Minibinder design against a Burkholderiales NinX family protein

The starting design is a helical minibinder of 69 residues that lays its third helix across strands and loops of the target, a phage protein of the NinX family from Burkholderiales. All structures and binding outcomes here are computer predictions, not measurements.

Target sequence, possibly a single domain: MRTAELTGELLDYWVARANGWTFGPQHKALECDVWRDADGQIVGTIPASAYRPSTDWALGGPIIERERLIIAAGNNYWAAIDTNPANGLIYEICEVGRHGCTGPTPLVAAMRVYVASKFGDVVEDVERAAQLDGGQGEGK

Starting design: MSEKVKEILEKIKNMSEEERKKYAKELAEKMSDSTLLVILFLIRVEGGDSDFAKNFVALLKEAIREKHQ

Folding the sequences together gives this model.
């Protein structure tokens, strides 16, 4: 799936993945899906479905600040631009969907380019991956 | 900023290659790197697949590169 086209729950999922989090195992006592770090510790918002950085400034704003993303208003759209030189030379920054993304809001544009900065312009189909895993989603 | 990008696109549409190159150098000298980055991205978005917009993006990138030599 094209990273620049991610929206809604799919976009929020890949933002959590870009943070280095994995989905599950389910919280035993609360019986809900959660995000976990590499050590298995619960991170972010509980339940996992409440982690919505693409619509919640309290969740997305720290990412914009930490990643030093440029936010700009376009003509009836918003743009977010990744300035991290480790992701490419500043003079290469005009490839839509890699170093810059657009969106209907500043948060959507920013979260798209954040995901692109970690995974590039294409991401794995989450529905197929979850289907093959079979574990955490079915334990709800 | 979107008005500035529209103005740039209208101007370059009718320019020769040499005129575009000169204009790109003028913009690169006049504007901050942050402003140039936004302009580059917005020209790419608003100019789409047009040959003149793609050509100007390349010229502007080169002018920025030369500025920092």

On the binder's third helix, Phe41 sits in a largely nonpolar patch of the target, flanked by Leu37 and Val38, while Leu42, Val45 and Glu46 gather around the target's Tyr77. The first helix touches the target loop at Gly74 and Asn75, and the fourth meets a target helix at Tyr91 and Glu92. Each round edits the baseline, the best design so far.

Round 1 puts glutamate in place of Leu40, leucine in place of Val45 and leucine in place of Ile64, all on the binder. Leu40 grazes the target's Cys94, Val45 rests on its Tyr77 and Thr102, and Ile64 on its Tyr91. The prediction places this variant below the baseline. Glu40 meets the target's Ile93 and Leu45 keeps the valine's partners, but Leu64 nearly leaves Tyr91 and the binder's Arg44 loses Cys94. Looser packing and a charge beside nonpolar surface may both contribute.

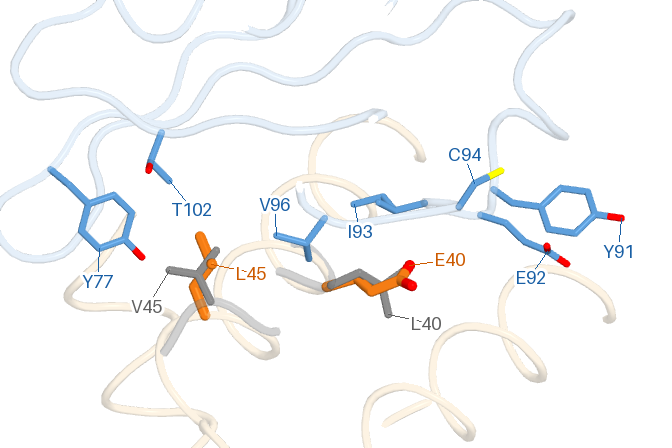
Leucine in place of Val45 and glutamate in place of Leu40 near the target's Tyr77, Ile93, Cys94 and Thr102, with old side chains gray, new ones orange and target residues blue. These views use one predicted model apiece and draw its polar contacts as dashes; the description keeps to bonds found in a majority of the models.

Round 2 tries leucine in place of the binder's Glu46, which lies against the target's Tyr77 and hydrogen bonds to it and to the Asn75 backbone. Here, predicted binding suffers badly. No reliable bound arrangement emerges. Leucine has similar bulk but no charge or hydrogen bonding group, so the acidic tip is probably what matters.

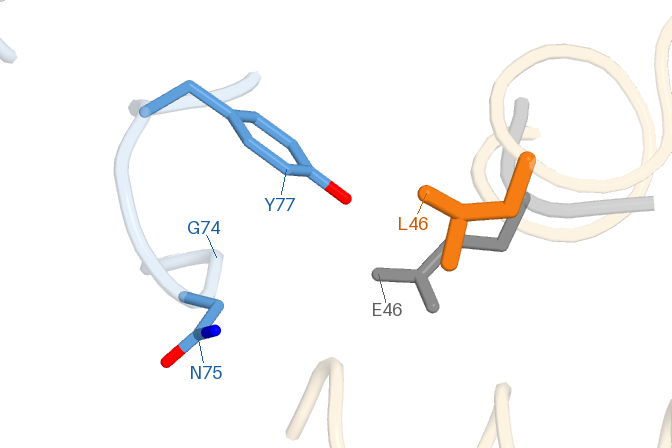
Leucine in place of Glu46, with the target's Gly74, Asn75 and Tyr77.

Round 3 puts lysine in place of the binder's Arg44, which leans on the target's Cys94. With this edit, the design likely ranks above the baseline as a binder. Lys44 hydrogen bonds to the Cys94 backbone, and the binder's Leu37, Val38 and Val45 pick up the target's Cys94, Ile70 and Val96, respectively. The slimmer side chain may reach the backbone carbonyl more easily and let the helix settle. Lys44 is carried forward.

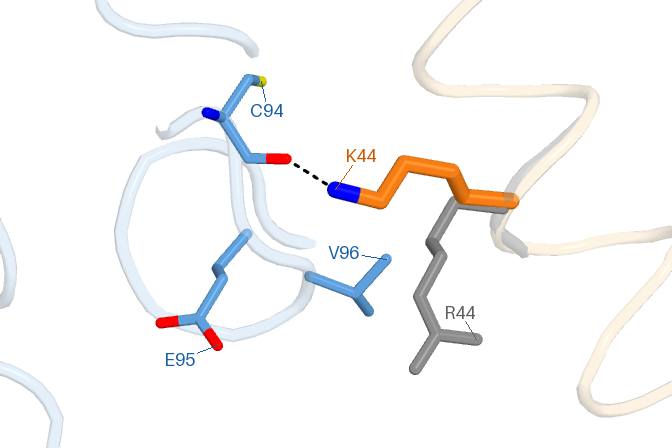
Lysine in place of Arg44, with the target's Cys94, Glu95 and Val96.

Round 4 tests leucine in place of the binder's Phe41, whose ring touches the target's Ala79, Ile81, Val96, Gly100, Cys101 and Thr102. The edit is predicted to make the binder less potent than the baseline. Leu41 reaches only Ile81, Val96 and Gly100, and the binder's Leu37 slips off Ile81 and Cys94. Leucine is similarly hydrophobic but seems too small to cover the patch.

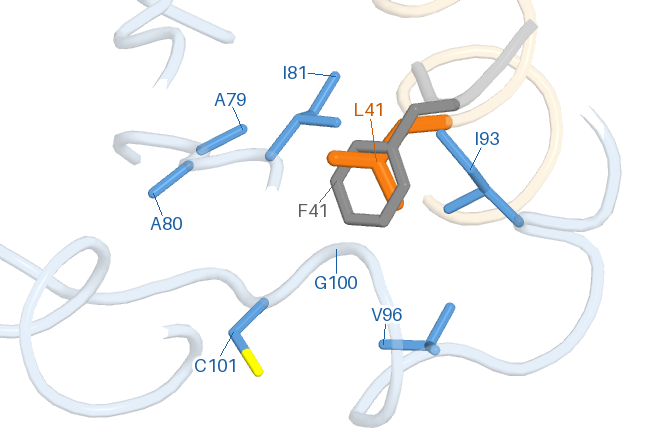
Leucine in place of Phe41, with the target's Ala79, Ile81, Val96, Gly100 and Cys101.

Round 5 combines tyrosine in place of Lys6, leucine in place of Phe41 and isoleucine in place of Val45. In the baseline, Lys6 hydrogen bonds to the target's Asn75, Phe41 covers its patch, and Val45 touches the target's Tyr77, Val96 and Thr102. Once these edits are in the sequence, expected affinity is lower. Tyr6 finds no lasting partner, Ile45 keeps the valine's contacts, and Leu41 again covers less surface. Leu41 is a setback by itself, so the other edits are hard to judge.

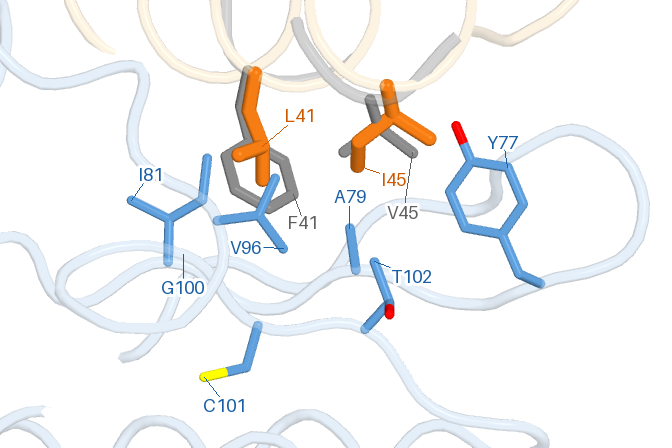
Leucine in place of Phe41 and isoleucine in place of Val45, with the target's Tyr77, Ile81, Val96 and Thr102.

Round 6 brings alanine in place of Asp33, lysine in place of Glu46 and lysine in place of Arg65. Asp33 touches the target's Tyr91 and shares a backbone hydrogen bond with it, Glu46 bonds to the target's Asn75 and Tyr77, and Arg65 forms a salt bridge with its Glu92. Predicted affinity is severely compromised. The variant cannot be placed on the target with confidence. Reversing the charge at position 46 is a plausible cause, given round 2, though it is not isolated here.

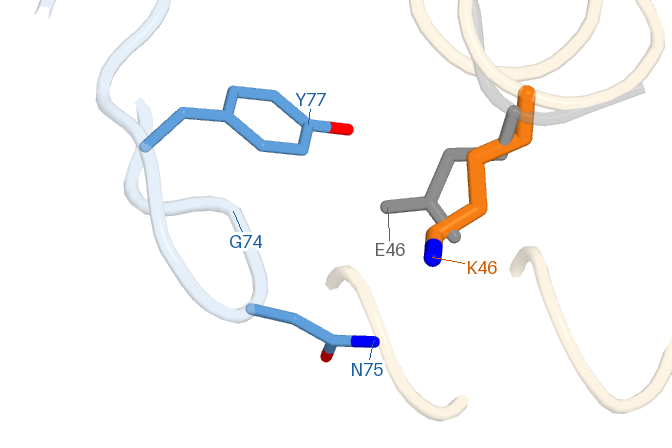
Lysine in place of Glu46, with the target's Gly74, Asn75 and Tyr77.

Round 7 uses valine in place of Phe41, isoleucine in place of Glu46 and aspartate in place of Arg65. These binder residues engage the target's nonpolar patch, its Asn75 and Tyr77, and its Glu92, respectively. The calculation puts the variant far below the baseline. It yields no trustworthy complex. Any of the edits could hurt, since valine is small, isoleucine lacks the acid, and aspartate could repel Glu92.

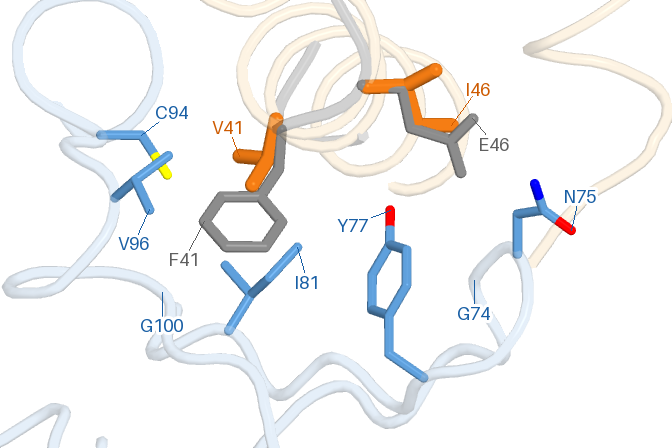
Valine in place of Phe41 and isoleucine in place of Glu46, laid onto the earlier design's pose, with the target's Asn75, Tyr77, Ile81 and Val96.

Round 8 puts lysine in place of the binder's Ser34, which only brushes the target's Ile70 and Tyr91. Modelled binding is essentially unaffected. Lys34 lies against Ile70, but a flexible side chain at the rim probably adds little. The baseline keeps its serine.

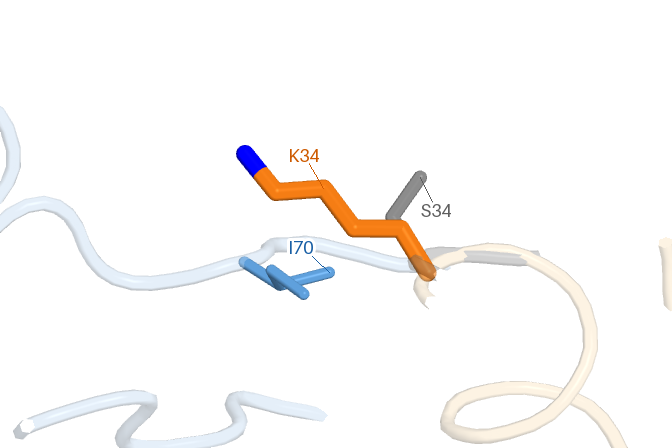
Lysine in place of Ser34, with the target's Ile70.

Round 9 tries asparagine in place of the binder's Glu46, the hydrogen bond partner of the target's Tyr77 and Asn75 backbone. With asparagine, the design likely ranks far below the baseline as a binder. Asn46 still bonds to Tyr77 but no longer lies against it, and both this residue and the binder's Lys6 lose Asn75. A neutral hydrogen bond appears insufficient, perhaps because a carboxylate is a stronger acceptor for the tyrosine hydroxyl.

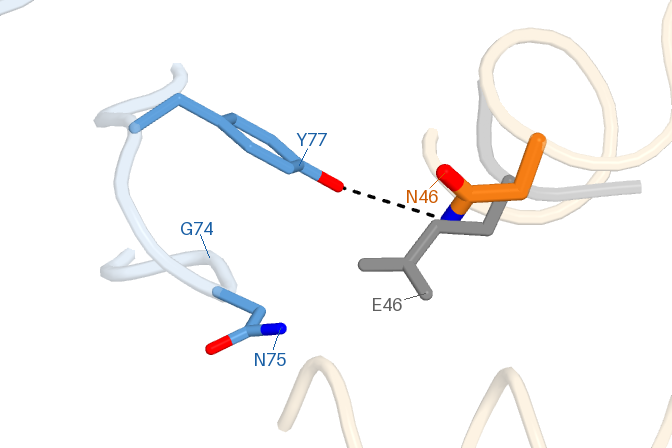
Asparagine in place of Glu46, with the target's Gly74, Asn75 and Tyr77.

Round 10 tests isoleucine in place of the binder's Val38, which touches the target's Ile70. The edit is expected to leave the binder about as potent as the baseline. Ile38 meets the same residue, while the binder's Lys61 stops resting on the target's Glu92. The extra carbon seems to fit without finding anything useful, and Val38 stays.

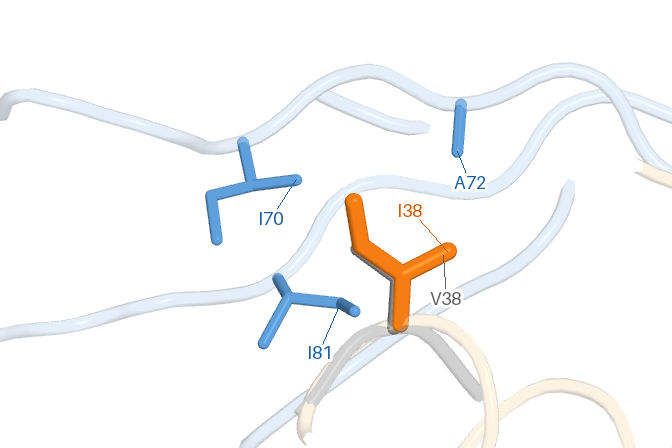
Isoleucine in place of Val38, with the target's Ile70, Ala72 and Ile81.

Round 11 puts isoleucine in place of the binder's Leu37, which nestles against the target's Ile81, Ile90, Tyr91 and Cys94. Once it is in the sequence, predicted affinity is higher. Ile37 keeps those partners except Cys94, and the binder's Val38 shifts from the target's Ile70 to Ala72. The contacts do not explain the gain, though the different branching may suit this hydrophobic surface. Ile37 joins Lys44 in the baseline.

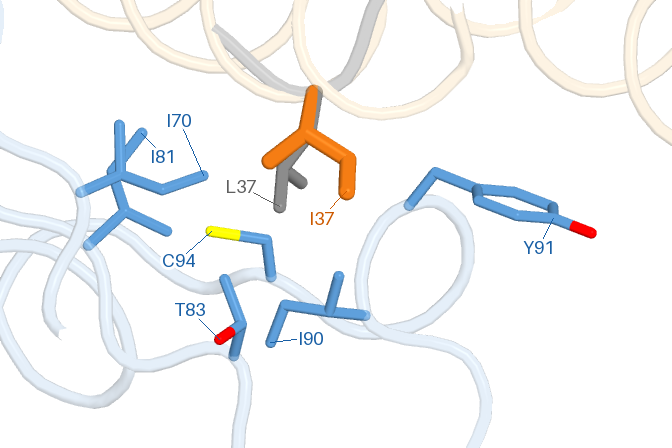
Isoleucine in place of Leu37, with the target's Ile81, Ile90, Tyr91 and Cys94.

Round 12 combines tyrosine in place of Phe41, glutamate in place of Val45 and histidine in place of Arg65. Phe41 and Val45 cover the target surface around Val96 and Thr102, and Arg65 pairs with the target's Glu92. Computed affinity is heavily compromised. Tyr41 bonds to the target's Gly100 backbone but loses Val96, Cys101 and Thr102. Glu45 hardly reaches the target, the salt bridge is gone, and the binder's Lys61 also releases Glu92. The new hydrogen bond apparently cannot offset these combined losses.

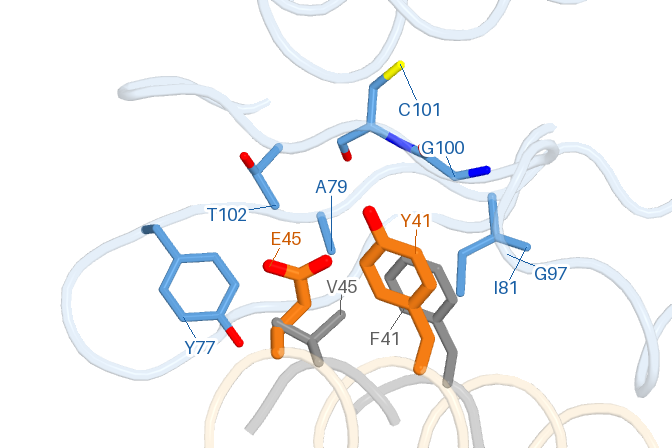
Tyrosine in place of Phe41 and glutamate in place of Val45, with the target's Tyr77, Ala79, Gly100 and Thr102.

Round 13 brings aspartate in place of Ser34, lysine in place of Ile37 and histidine in place of Leu42. Ser34 now has no regular partner, Ile37 sits on the target's Ile81, Ile90 and Tyr91, and Leu42 on its Tyr77. The prediction places the variant far below the baseline. Asp34 touches the target's Ile70, Lys37 leaves Ile81 and Tyr91 and bonds to the target's Thr83 backbone, and His42 adds a hydrogen bond to Tyr77. Stripping water from these polar groups may cost more than their bonds repay.

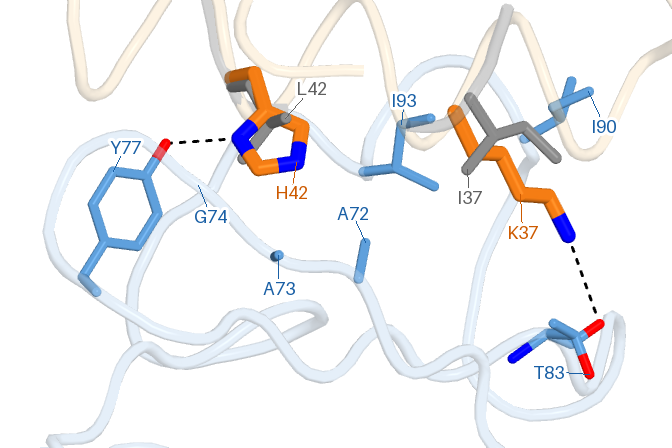
Lysine in place of Ile37 and histidine in place of Leu42, with the target's Tyr77, Thr83, Ile90 and Ile93.

Round 14 tries aspartate in place of the binder's Glu46, still bonded to the target's Tyr77 and Asn75 backbone. In this case, predicted binding is about the same. Asp46 keeps its bond and packing with Tyr77 but gives up Asn75. Since the similarly sized asparagine fares so poorly, charge seems to matter more than length or the backbone bond. The baseline retains Glu46.

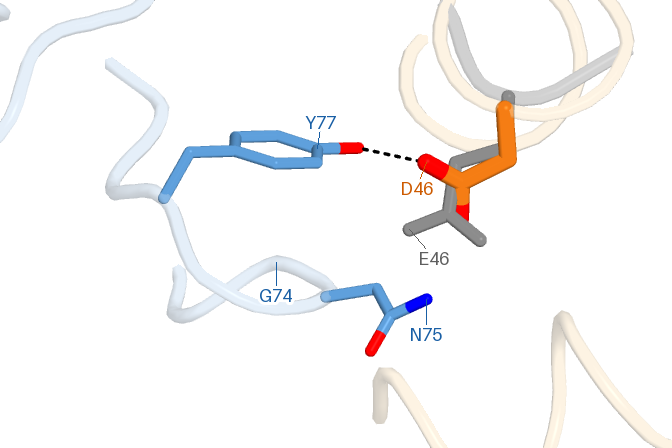
Aspartate in place of Glu46, with the target's Gly74, Asn75 and Tyr77.

Round 15 uses tyrosine in place of Leu42, serine in place of Val45 and glutamine in place of His68. Leu42 and Val45 flank the target's Tyr77, with Val45 also on its Val96 and Thr102, while His68 skims its Tyr91. With these edits, the design likely ranks far below the baseline as a binder. The modelled placement is too uncertain to read. Tyrosine may crowd Tyr77, or serine may leave nonpolar surface uncovered.

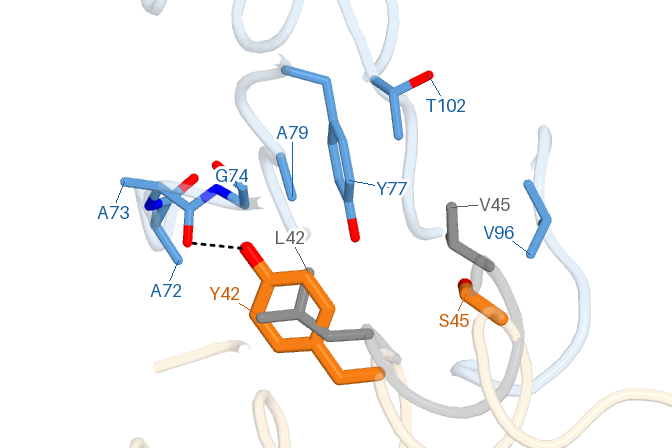
Tyrosine in place of Leu42 and serine in place of Val45, with the target's Tyr77, Val96 and Thr102.

Round 16 combines phenylalanine in place of Ser2, tyrosine in place of Met31 and aspartate in place of Glu46. Ser2 touches the target's Gly74 and Asn75, Met31 lies in a binder loop without steady target contact, and Glu46 bonds to the target's Asn75 and Tyr77. Together they are predicted to make the binder more potent than the baseline. Phe2 extends the loop contact to the target's Ala73, Tyr31 finds no stable partner, and Asp46 holds Tyr77. Aspartate alone is neutral in effect, so the broader cover from Phe2 is a plausible explanation, but it is not separated from Tyr31. All three edits are carried forward.

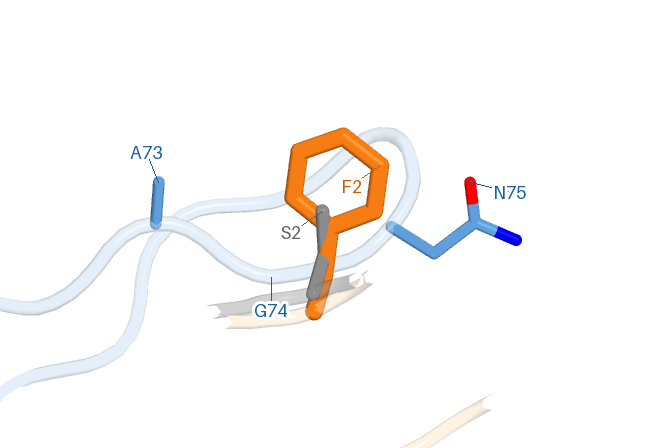
Phenylalanine in place of Ser2, with the target's Ala73, Gly74 and Asn75.

Round 17 puts phenylalanine in place of Leu40, leucine in place of Phe41 and tyrosine in place of Leu42. These binder residues rest on the target's Tyr91, its nonpolar patch (now including Cys94) and its Tyr77, respectively. Once the edits are in, expected affinity is much lower. No dependable binding mode is found. Leu41 alone causes a smaller drop in round 4, so the flanking rings may add crowding.

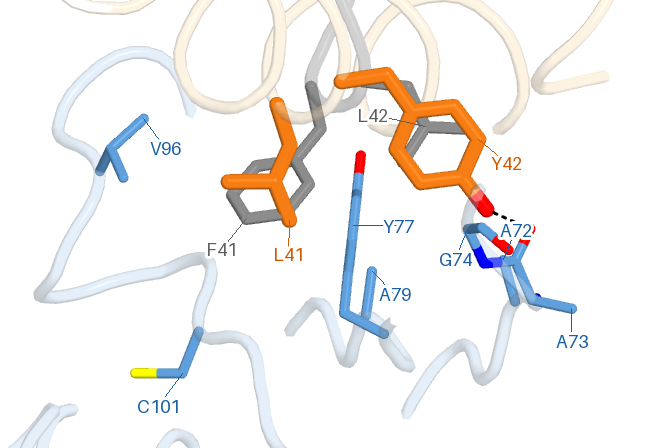
Leucine in place of Phe41 and tyrosine in place of Leu42, with the target's Tyr77, Ala79, Val96 and Cys101.

Round 18 tests lysine in place of Leu42, asparagine in place of Val45 and tyrosine in place of Arg65. Leu42 and Val45 pack around the target's Tyr77, and Arg65 forms the salt bridge to its Glu92. Predicted affinity is sharply compromised. Lys42 trades Tyr77 for a bond to the target's Ala73 backbone, Asn45 makes only glancing contact, and Tyr65 moves to the target's Tyr91. The binder's Phe2 also loses Gly74 and Asn75. Weaker packing and the missing salt bridge may share the blame.

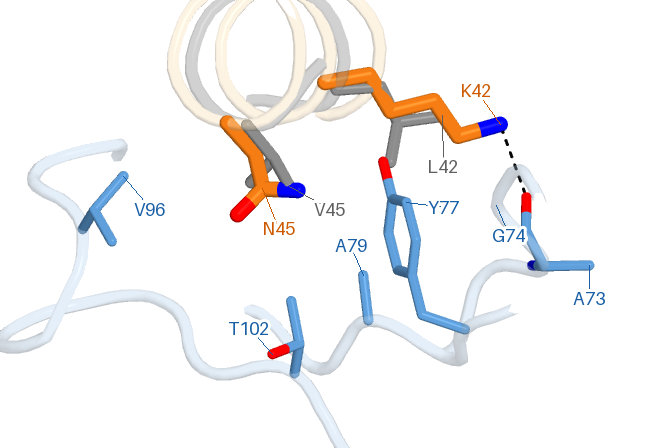
Lysine in place of Leu42 and asparagine in place of Val45, with the target's Ala73, Tyr77, Val96 and Thr102.

The best design overall comes from round 16 and differs from the start by Phe2, Tyr31, Ile37, Lys44 and Asp46. It is predicted to bind far better than the starting design, with a confidently modelled interface.

Final design: MFEKVKEILEKIKNMSEEERKKYAKELAEKYSDSTLIVILFLIKVDGGDSDFAKNFVALLKEAIREKHQ

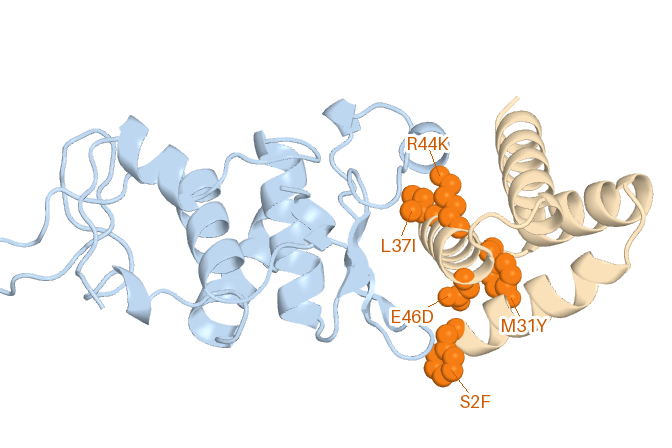
The final complex, with the target pale blue, the binder pale orange and the side chains that differ from the start as orange spheres.

The predictions favor a binder with a hydrophobic center and a few specific polar partners. Single edits support phenylalanine at binder position 41 for the target's patch around Ile81, Val96 and Gly100, isoleucine at 37 against Ile81, Ile90 and Tyr91, and lysine at 44 for the Cys94 backbone. Position 46 needs an acid, glutamate or aspartate, facing the target's Tyr77. Position 38 accepts valine or isoleucine, and 34 accepts serine or lysine.

Combined edits suggest, less firmly, keeping aliphatic side chains at binder positions 42 and 45 around the target's Tyr77, arginine at 65 for its Glu92, and phenylalanine at 2 over the loop from Ala73 to Asn75. The changes to avoid, on these predictions, are shrinking Phe41, removing the negative charge at 46, and trading nonpolar packing on the third helix for polar groups, even where those groups gain a hydrogen bond.